# Editing a nanobody against an NTP pyrophosphohydrolase

The target was NTP pyrophosphohydrolase from Actinomyces qiguomingii.

Target sequence: MIADQMQRQLTYPTYLTEGAYFSLGVQPLPEGVRFPDELADDDPERMRYMQAAGSNRAMTIEARVPDPDGSYVHYVLEREPVADPDRWMPLSWDNGSPEPYTIDLHPEEIFTGEQAVPVFRDYIINGQLPEPQLLRTIDV

Starting nanobody, numbered sequentially along the chain: QVQLVESGGGLVQPGRSLRLSCAASGYKGTIAGMAWYRQAPGKQRELVASIIRLFPPDYADSVKGRFTISRDNGKNTVYLQMNSLKPEDTAVYYCNVKGRDYWGQGTQVTVSS

The two are predicted to dock like this:
């Protein structure tokens, strides 16, 4: 909880809106767990998160929801329903790795930092994801 | 059945390098996260490095600046480049699918004069 709260504070809008490339994540912890290292190495809860990656001008948001049995759902978040499912745009960013990350997204799946703030606030405060029509499942 | 196979361990002198590989088979999609752990005799298994899609790689403090985790795009293979090896790095190194009970059999790394 304390580590989780500190992580939530670091994802607040000033980091997402300052024109820098970011990869930024929030990992809620189960009731009674204070630090991530209290989880077993193979605990599915280690892979529960919401992440933004990109820049304050253009970013992707992904969320992963594990179940206790090791199954999961992994989402790409959308600002609004996809108008043209055949239209894709590349998003690339440098996150300190030797090669930049590049993914293909629908235009409606690219957020500005200002657009991402309420999504992360809902997740941090209420543990809630957007409505299902704003979630595209990917198999990762 | 998902299987992880580590390779690349061996006996090396201090200051030398090794490159470990972990190949996953039997997994139908791209694995989101993979990690390297190590366990020395009489010690608890510890995280060495991890790589999760879209996140920067993460490292234990004891290996930062010396070890580099990487993966092949489009393959479920992860690597650990271990430079400037020290006797304290001696351990069995295991790869793991993050958040899942999928572990390899381990590969021994021994750093000794």
């Amino acid at each position: 909880m304390i580590a989780d709260q500190m992580q939530r504070q670091l994802t607040y809008p000033t980091y997402l809106t300052e024109g820098a490339y970011f990869s930024l994540g929030v990992q809620p912890l189960p009731e009674g767990v204070r630090f991530p290292d209290e989880l077993a190495d193979d605990d599915p809860e280690r892979m529960r998160y919401m992440q933004a990656a990109g820049s304050n001008r253009a970013m992707t948001i992904e969320a992963r929801v594990p179940d206790p049995d090791g199954s999961y759902v992994h989402y790409v978040l959308e600002r609004e329903p996809v108008a043209d499912p055949d239209r894709w745009m590349p998003l690339s960013w440098d996150n300190g790795s030797p090669e930049p990350y590049t993914i293909d997204l629908h235009p409606e799946e690219i957020f500005t930092g200002e657009q991402a703030v309420p999504v992360f606030r809902d997740y941090i405060i209420n543990g809630q994801l957007p409505e299902p029509q704003l979630l595209r499942t990917i198999d990762v | 059945q998902v299987q992880l196979v580590e390779s690349g361990g061996g006996l090396v002198q201090p200051g030398r390098s090794l490159r470990l590989s972990c190949a996953a088979s039997g997994y139908k999609g791209t694995i989101a996260g993979m990690a390297w752990y190590r366990q020395a005799p009489g010690k608890q298994r510890e995280l060495v490095a991890s790589i999760i899609r879209l996140f920067p790689p993460d490292y234990a403090d004891s290996v930062k600046g010396r070890f580099t985790i990487s993966r092949d795009n489009g393959k479920n293979t992860v690597y650990l480049q271990m430079n400037s090896l020290k006797p304290e790095d001696t351990a069995v190194y295991y790869c793991n699918v993050k958040g899942r009970d999928y572990w390899g059999q381990g590969t021994q790394v021994t750093v000794s004069s």

Every structure and effect described here was computed from a prediction of the complex, and none was measured.

## CDR2 and the target's strands

The first trial, Leu54 to Val in the binder's CDR2 loop, appeared highly detrimental to predicted binding. Leu54 had rested against the target's Gln51, Ala53, Glu62, Trp93 and Tyr101, while its backbone formed hydrogen bonds to Ser23 and Gln51. With valine, the nanobody could not be placed reliably on the target. Valine is shorter and branches closer to the backbone, so it probably could not fill the same space.

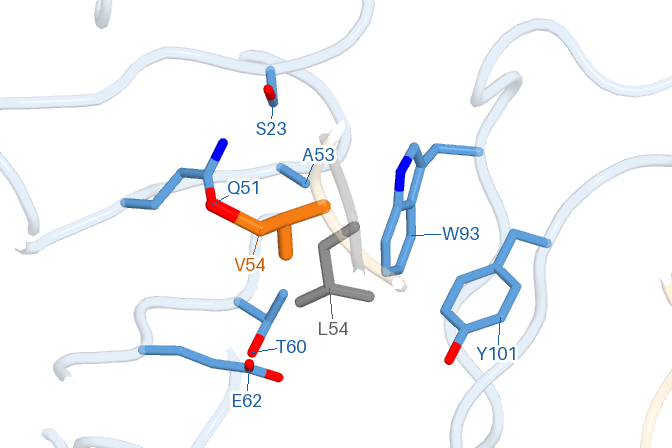
Leu54 to Val, with the old side chain in gray, the new one in orange, and target residues including Gln51, Trp93 and Tyr101 in blue. Dashes in these pictures mark polar contacts in a single prediction; a bond that most other predictions lack is treated as absent in the text.

Consider Leu54 to Ser together with Phe55 to Tyr, which greatly worsened predicted binding. Phe55 had lain against the target's Gly25, Tyr49 and Gln51, and the variant had no dependable bound structure to compare. Serine removed most of the hydrophobic bulk at position 54, while tyrosine added a hydroxyl that needed room and a polar partner. Either could have been responsible.

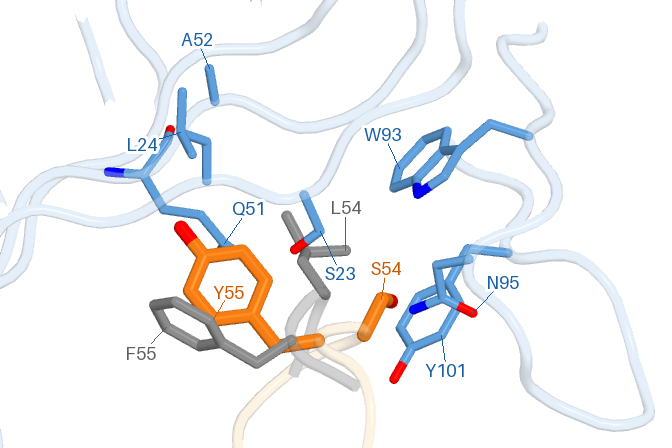
Leu54 to Ser and Phe55 to Tyr, laid onto the earlier design's pose beside target Ser23, Gln51, Trp93 and Tyr101.

## CDR3, the acidic loop and the CDR2 contacts

The modelled interaction made by the Gly99 to Asp variant lost much of its strength against the current lead, still the starting design. Gly99, in the binder's CDR3, had only grazed the target's Asp41, Asp42, Asp43, Pro44 and Met47. No convincing complex emerged after the edit. A negative side chain beside that run of aspartates would be expected to repel, although crowding or the loss of glycine's backbone freedom could also have mattered.

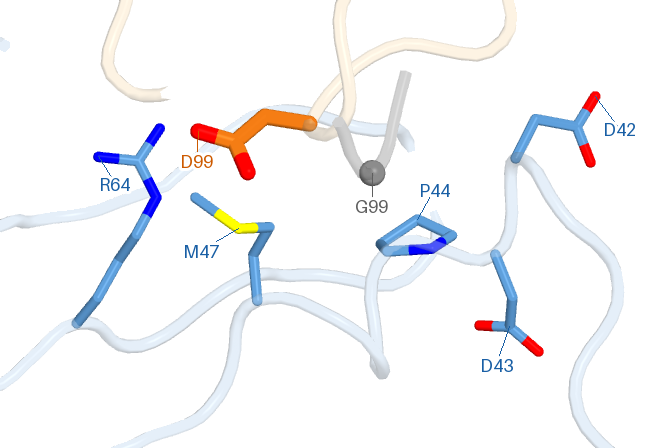
Gly99 to Asp, superimposed on the earlier design's pose near target Asp42, Asp43, Pro44 and Met47.

With Phe55 to His and Gly99 to Val, the binder was predicted to grip the target far worse. Its position became uncertain, leaving no new contacts to interpret. Histidine offered a smaller, more polar ring to the target's Gly25, Tyr49 and Gln51, and valine put a branched side chain where glycine had skirted the acidic loop. The trial could not separate those effects.

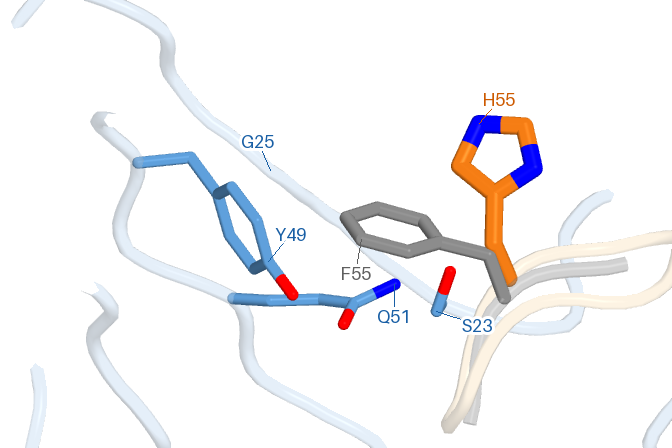
Phe55 to His, with target Ser23, Gly25, Tyr49 and Gln51.

For Arg53 to His combined with Asp101 to Gly, predicted binding went down. The binder's Arg53 had formed a salt bridge with target Glu62 and leaned on Val140. Histidine instead made hydrogen bonds to the target's Glu62 and Tyr101, rested against that tyrosine, and bonded to Gln51 through its backbone.

In CDR3, glycine removed the binder's negative charge from beside target Asp42, but also most of the contact there. The new hydrogen bonds may have been a poor exchange for a salt bridge, or glycine may have loosened the loop.

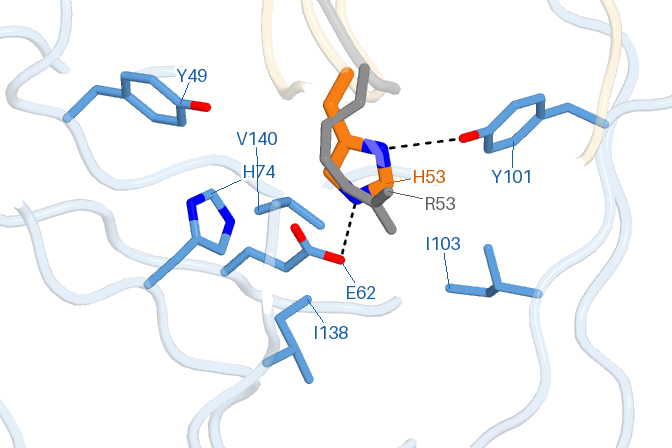
Arg53 to His, among target residues including Glu62, Tyr101 and Val140.

Phe55 to Val, tried alone, appeared very damaging to binding in the prediction. The ring's contacts with target Gly25, Tyr49 and Gln51 gave way to a complex with no trustworthy arrangement. A glycine in a strand leaves an open patch that a flat ring can cover, and valine was probably too small to do that job, despite being hydrophobic.

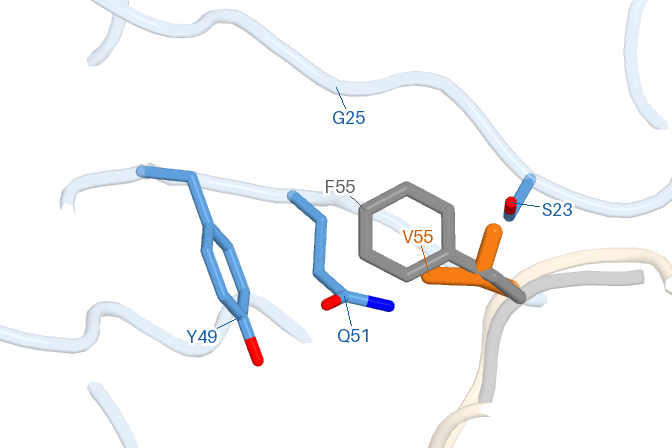
Phe55 to Val, beside target Ser23, Gly25, Tyr49 and Gln51.

Next came Ile52 to Tyr paired with Leu54 to Val, which sharply worsened computed binding. The binder's Ile52 had nestled against target Met47 and Tyr49, and the variant found no well-defined placement. Because valine at position 54 had already caused a large loss alone, this trial said little about tyrosine, except that it did not compensate.

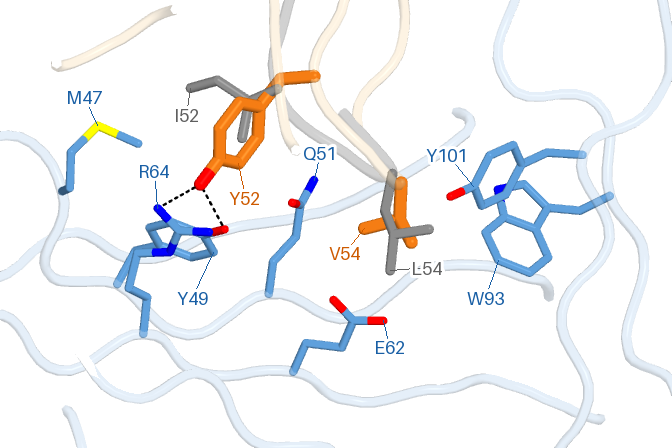
Ile52 to Tyr and Leu54 to Val, with target residues including Met47, Tyr49, Trp93 and Tyr101.

The predicted interaction made by the variant carrying Lys98 to Arg and Asp101 to His gained strength over the current lead. At binder position 98, arginine did much as lysine had done, touching target Met47 while staying near the like charge of Arg46. The contacts changed more at position 101, where aspartate had pressed against the target's negatively charged Asp42. Histidine kept the contact, removed the charge conflict and formed a hydrogen bond to it.

Elsewhere, binder Trp103 gained a hydrogen bond to target Asp42, and binder Pro56 met target Tyr21. Relief of repulsion was a plausible reason for the gain, but neither edit was tested alone. Both were carried forward in the current lead.

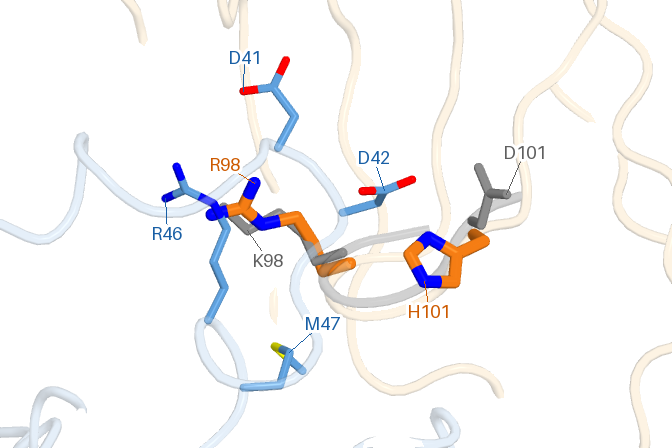
Lys98 to Arg and Asp101 to His, with target Asp41, Asp42, Arg46 and Met47.

## The surface around target Trp93 and Val140

With Leu54 to Phe, the binder was predicted to grip the target better. In the current lead, leucine had touched target Glu62, Trp93 and Tyr101. Phenylalanine kept those contacts, recovered the ones with Gln51 and Ala53 seen in the starting design, and reached Ile103. Its backbone bonded to target Ser23 in place of Tyr21 and Gln51, and binder Pro56 lost its contact with Tyr21.

A larger, flat side chain seemed to fill this partly aromatic site more completely, which also fitted the loss seen with the smaller valine. Phe54 joined Arg98 and His101 in the current lead.

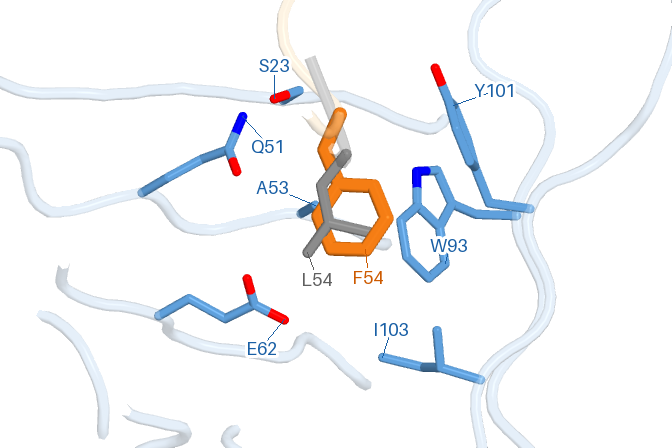
Leu54 to Phe, with target residues including Gln51, Ala53, Trp93, Tyr101 and Ile103.

As for Ile31 to Pro in CDR1, predicted binding stayed about where it was. Isoleucine had made no consistent contact with the target, and proline only brushed its terminal Val140. Binder Tyr27 gained a hydrogen bond to the backbone of that valine, without evident benefit. Position 31 seemed peripheral, and the edit was not kept.

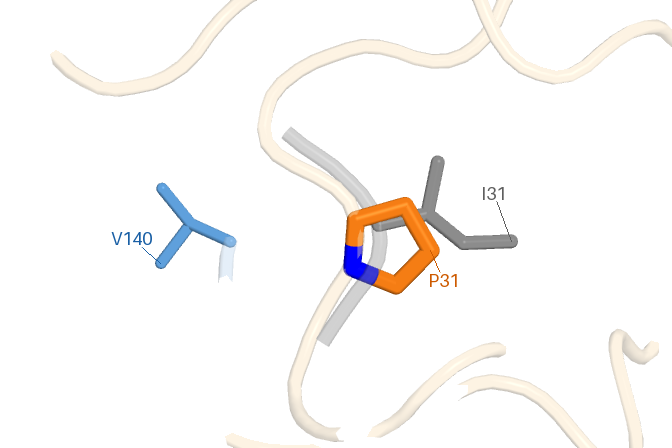
Ile31 to Pro, near target Val140.

## Around target Met47

Gly99 to Ala appeared strongly detrimental to modelled binding. Glycine had lightly touched target Asp42, Asp43, Pro44 and Met47, whereas alanine settled against Met47. Binder Asn73 gained contact with target Tyr101, and binder Arg98 bonded to the backbone of target Asp41. However, the framework's Arg45 lost both its salt bridge and its packing with Asp41, and binder Arg53 no longer packed against target Glu62.

An added methyl group thus changed contacts across the interface. Together with the aspartate and valine variants, this suggested that position 99 needed glycine's small size or flexibility, and that charge alone could not explain the losses.

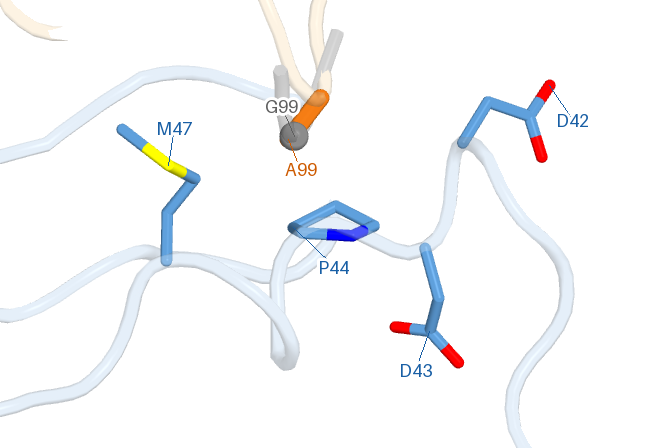
Gly99 to Ala, with target Asp42, Asp43, Pro44 and Met47.

Consider Ile52 to Tyr with Arg100 to Lys, which made predicted binding much worse. Tyrosine preserved isoleucine's contacts with target Met47 and Tyr49, adding packing and a hydrogen bond with Arg64. Binder Arg100 had lain against target Gly70 and bonded to its backbone, but lysine merely skimmed Tyr72.

Binder Asn73 again met target Tyr101, while the framework's Tyr37 and Arg45 lost their packing against target Asp41, and Tyr37 lost its hydrogen bond there too. The bulkier ring may have shifted the nanobody, or lysine may have released an anchor. Either way, new local contacts came with losses elsewhere.

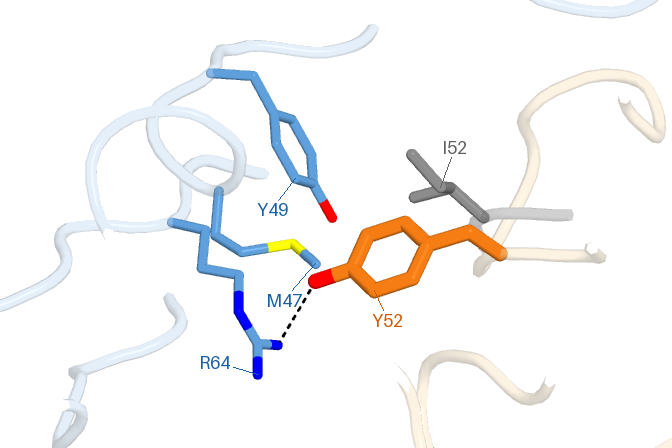
Ile52 to Tyr, with target Met47, Tyr49 and Arg64.

## Around target Glu62 and Asp41

The computed interaction made by the Arg53 to Lys variant was far weaker than that of the current lead. Arginine had formed a salt bridge with target Glu62, rested against Glu62 and Val140, and made a backbone hydrogen bond to Gln51. Lysine kept the positive charge, yet yielded no reliable bound structure. The site probably depended on arginine's reach and its flat guanidinium group, which pairs well with a carboxylate.

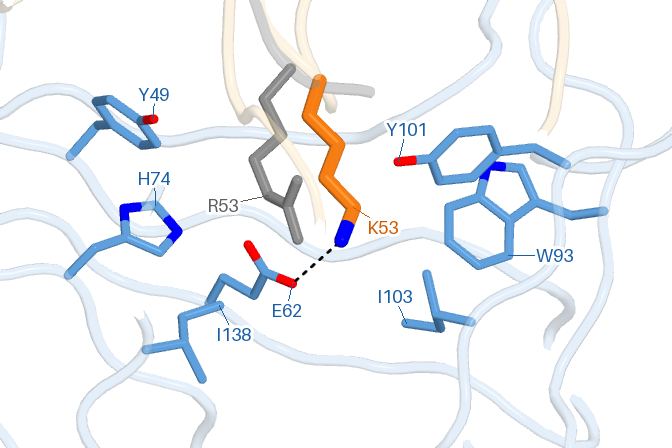
Arg53 to Lys, with target residues including Tyr49, Glu62, His74 and Tyr101.

With Arg53 to Tyr, the binder was again expected to grip the target far worse. Its placement was too uncertain to show what replaced the contacts with target Glu62 and Val140, but a neutral ring could not supply the salt bridge. The lysine and tyrosine trials together suggested that neither charge nor bulk was enough by itself.

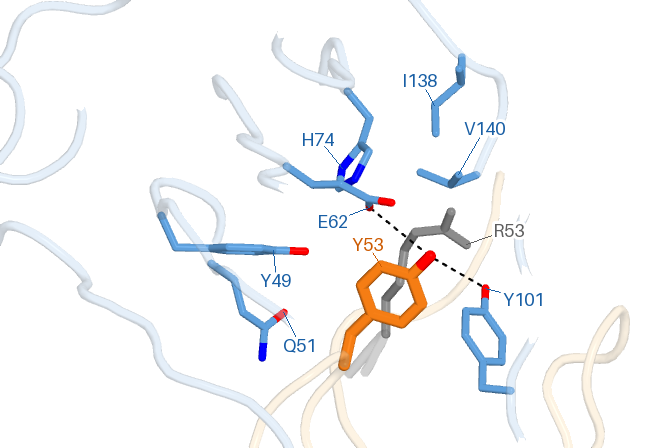
Arg53 to Tyr, with target residues including Gln51, Glu62, Tyr101 and Val140.

For Ile52 to Met together with Phe54 to Asp, predicted binding fell steeply. No clear docking arrangement remained. Methionine offered a more flexible hydrophobic chain to target Met47 and Tyr49, while aspartate replaced the ring against Trp93, Tyr101 and Ile103 with a short acid near Glu62. Lost packing and charge repulsion would fit the other results at position 54, though methionine's share was unknown.

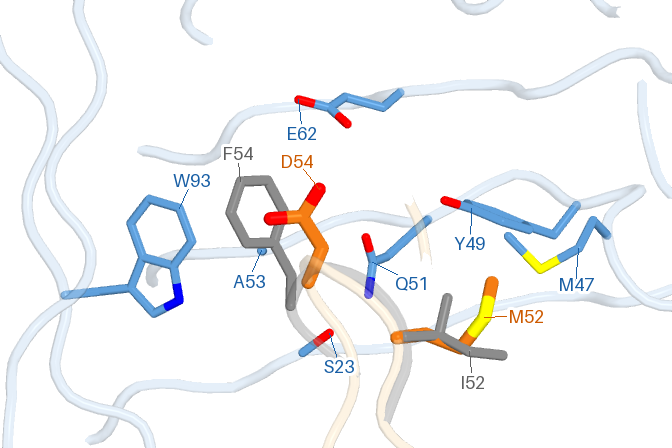
Ile52 to Met and Phe54 to Asp, laid onto the earlier design's pose near target Met47, Tyr49, Glu62 and Trp93.

Asn96 to Arg, in CDR3, appeared very harmful to predicted binding. Asparagine had only just reached target Asp41 and Asp42, whereas arginine lay against both and bonded to the backbone of Asp41. Meanwhile, binder Tyr37 lost its own hydrogen bond to that backbone, and binder Arg45 lost its packing and salt bridge with Asp41. Although its charge complemented the loop, the new arginine seemed to displace partners that were already there.

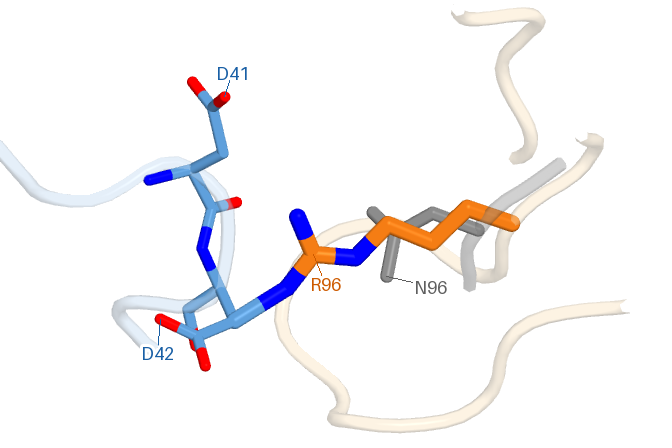
Asn96 to Arg, beside target Asp41 and Asp42.

## The whole interface

The best design overall carried Leu54 to Phe, Lys98 to Arg and Asp101 to His. Its predicted binding was far better than that of the starting nanobody, and its interface was modelled with moderate confidence.

Final sequence: QVQLVESGGGLVQPGRSLRLSCAASGYKGTIAGMAWYRQAPGKQRELVASIIRFFPPDYADSVKGRFTISRDNGKNTVYLQMNSLKPEDTAVYYCNVRGRHYWGQGTQVTVSS

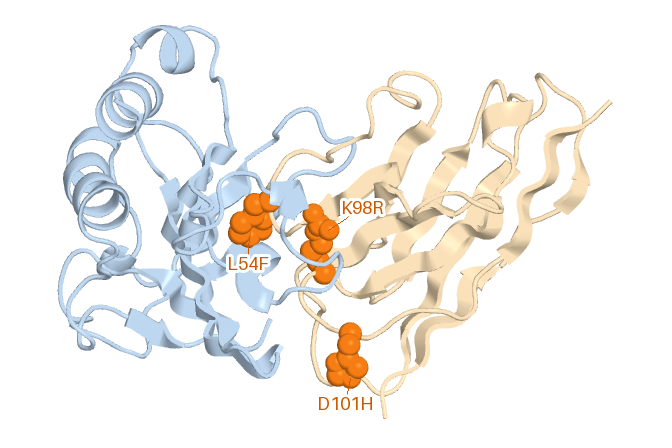
The whole final complex, with the target in pale blue, the binder in pale orange, and side chains that differ from the start as orange spheres.

Against the target's strands, the predictions favored large side chains in CDR2: arginine at 53 to pair with target Glu62, phenylalanine at 54 to fill the site around Trp93, Tyr101 and Ile103, and phenylalanine at 55 to cover Gly25 and Tyr49. Binder Ile52 supplied hydrophobic packing beside them, though it was never edited alone.

Along the target's acidic loop, they favored glycine at binder position 99 and leaving the framework's Tyr37, Arg45 and Trp103 free to engage target Asp41 and Asp42. The binder's Arg98 and His101 were preferred as a pair over lysine and aspartate. His101 was not among the final design's main contacts, so shedding a negative charge may have mattered more than its hydrogen bond. Binder Arg100 held on to target Gly70, although its contribution was not isolated.

The predictions argued against shrinking binder positions 54 or 55, replacing Arg53 even with lysine, adding a side chain at 99, and making new contacts at the expense of the framework's hold on target Asp41.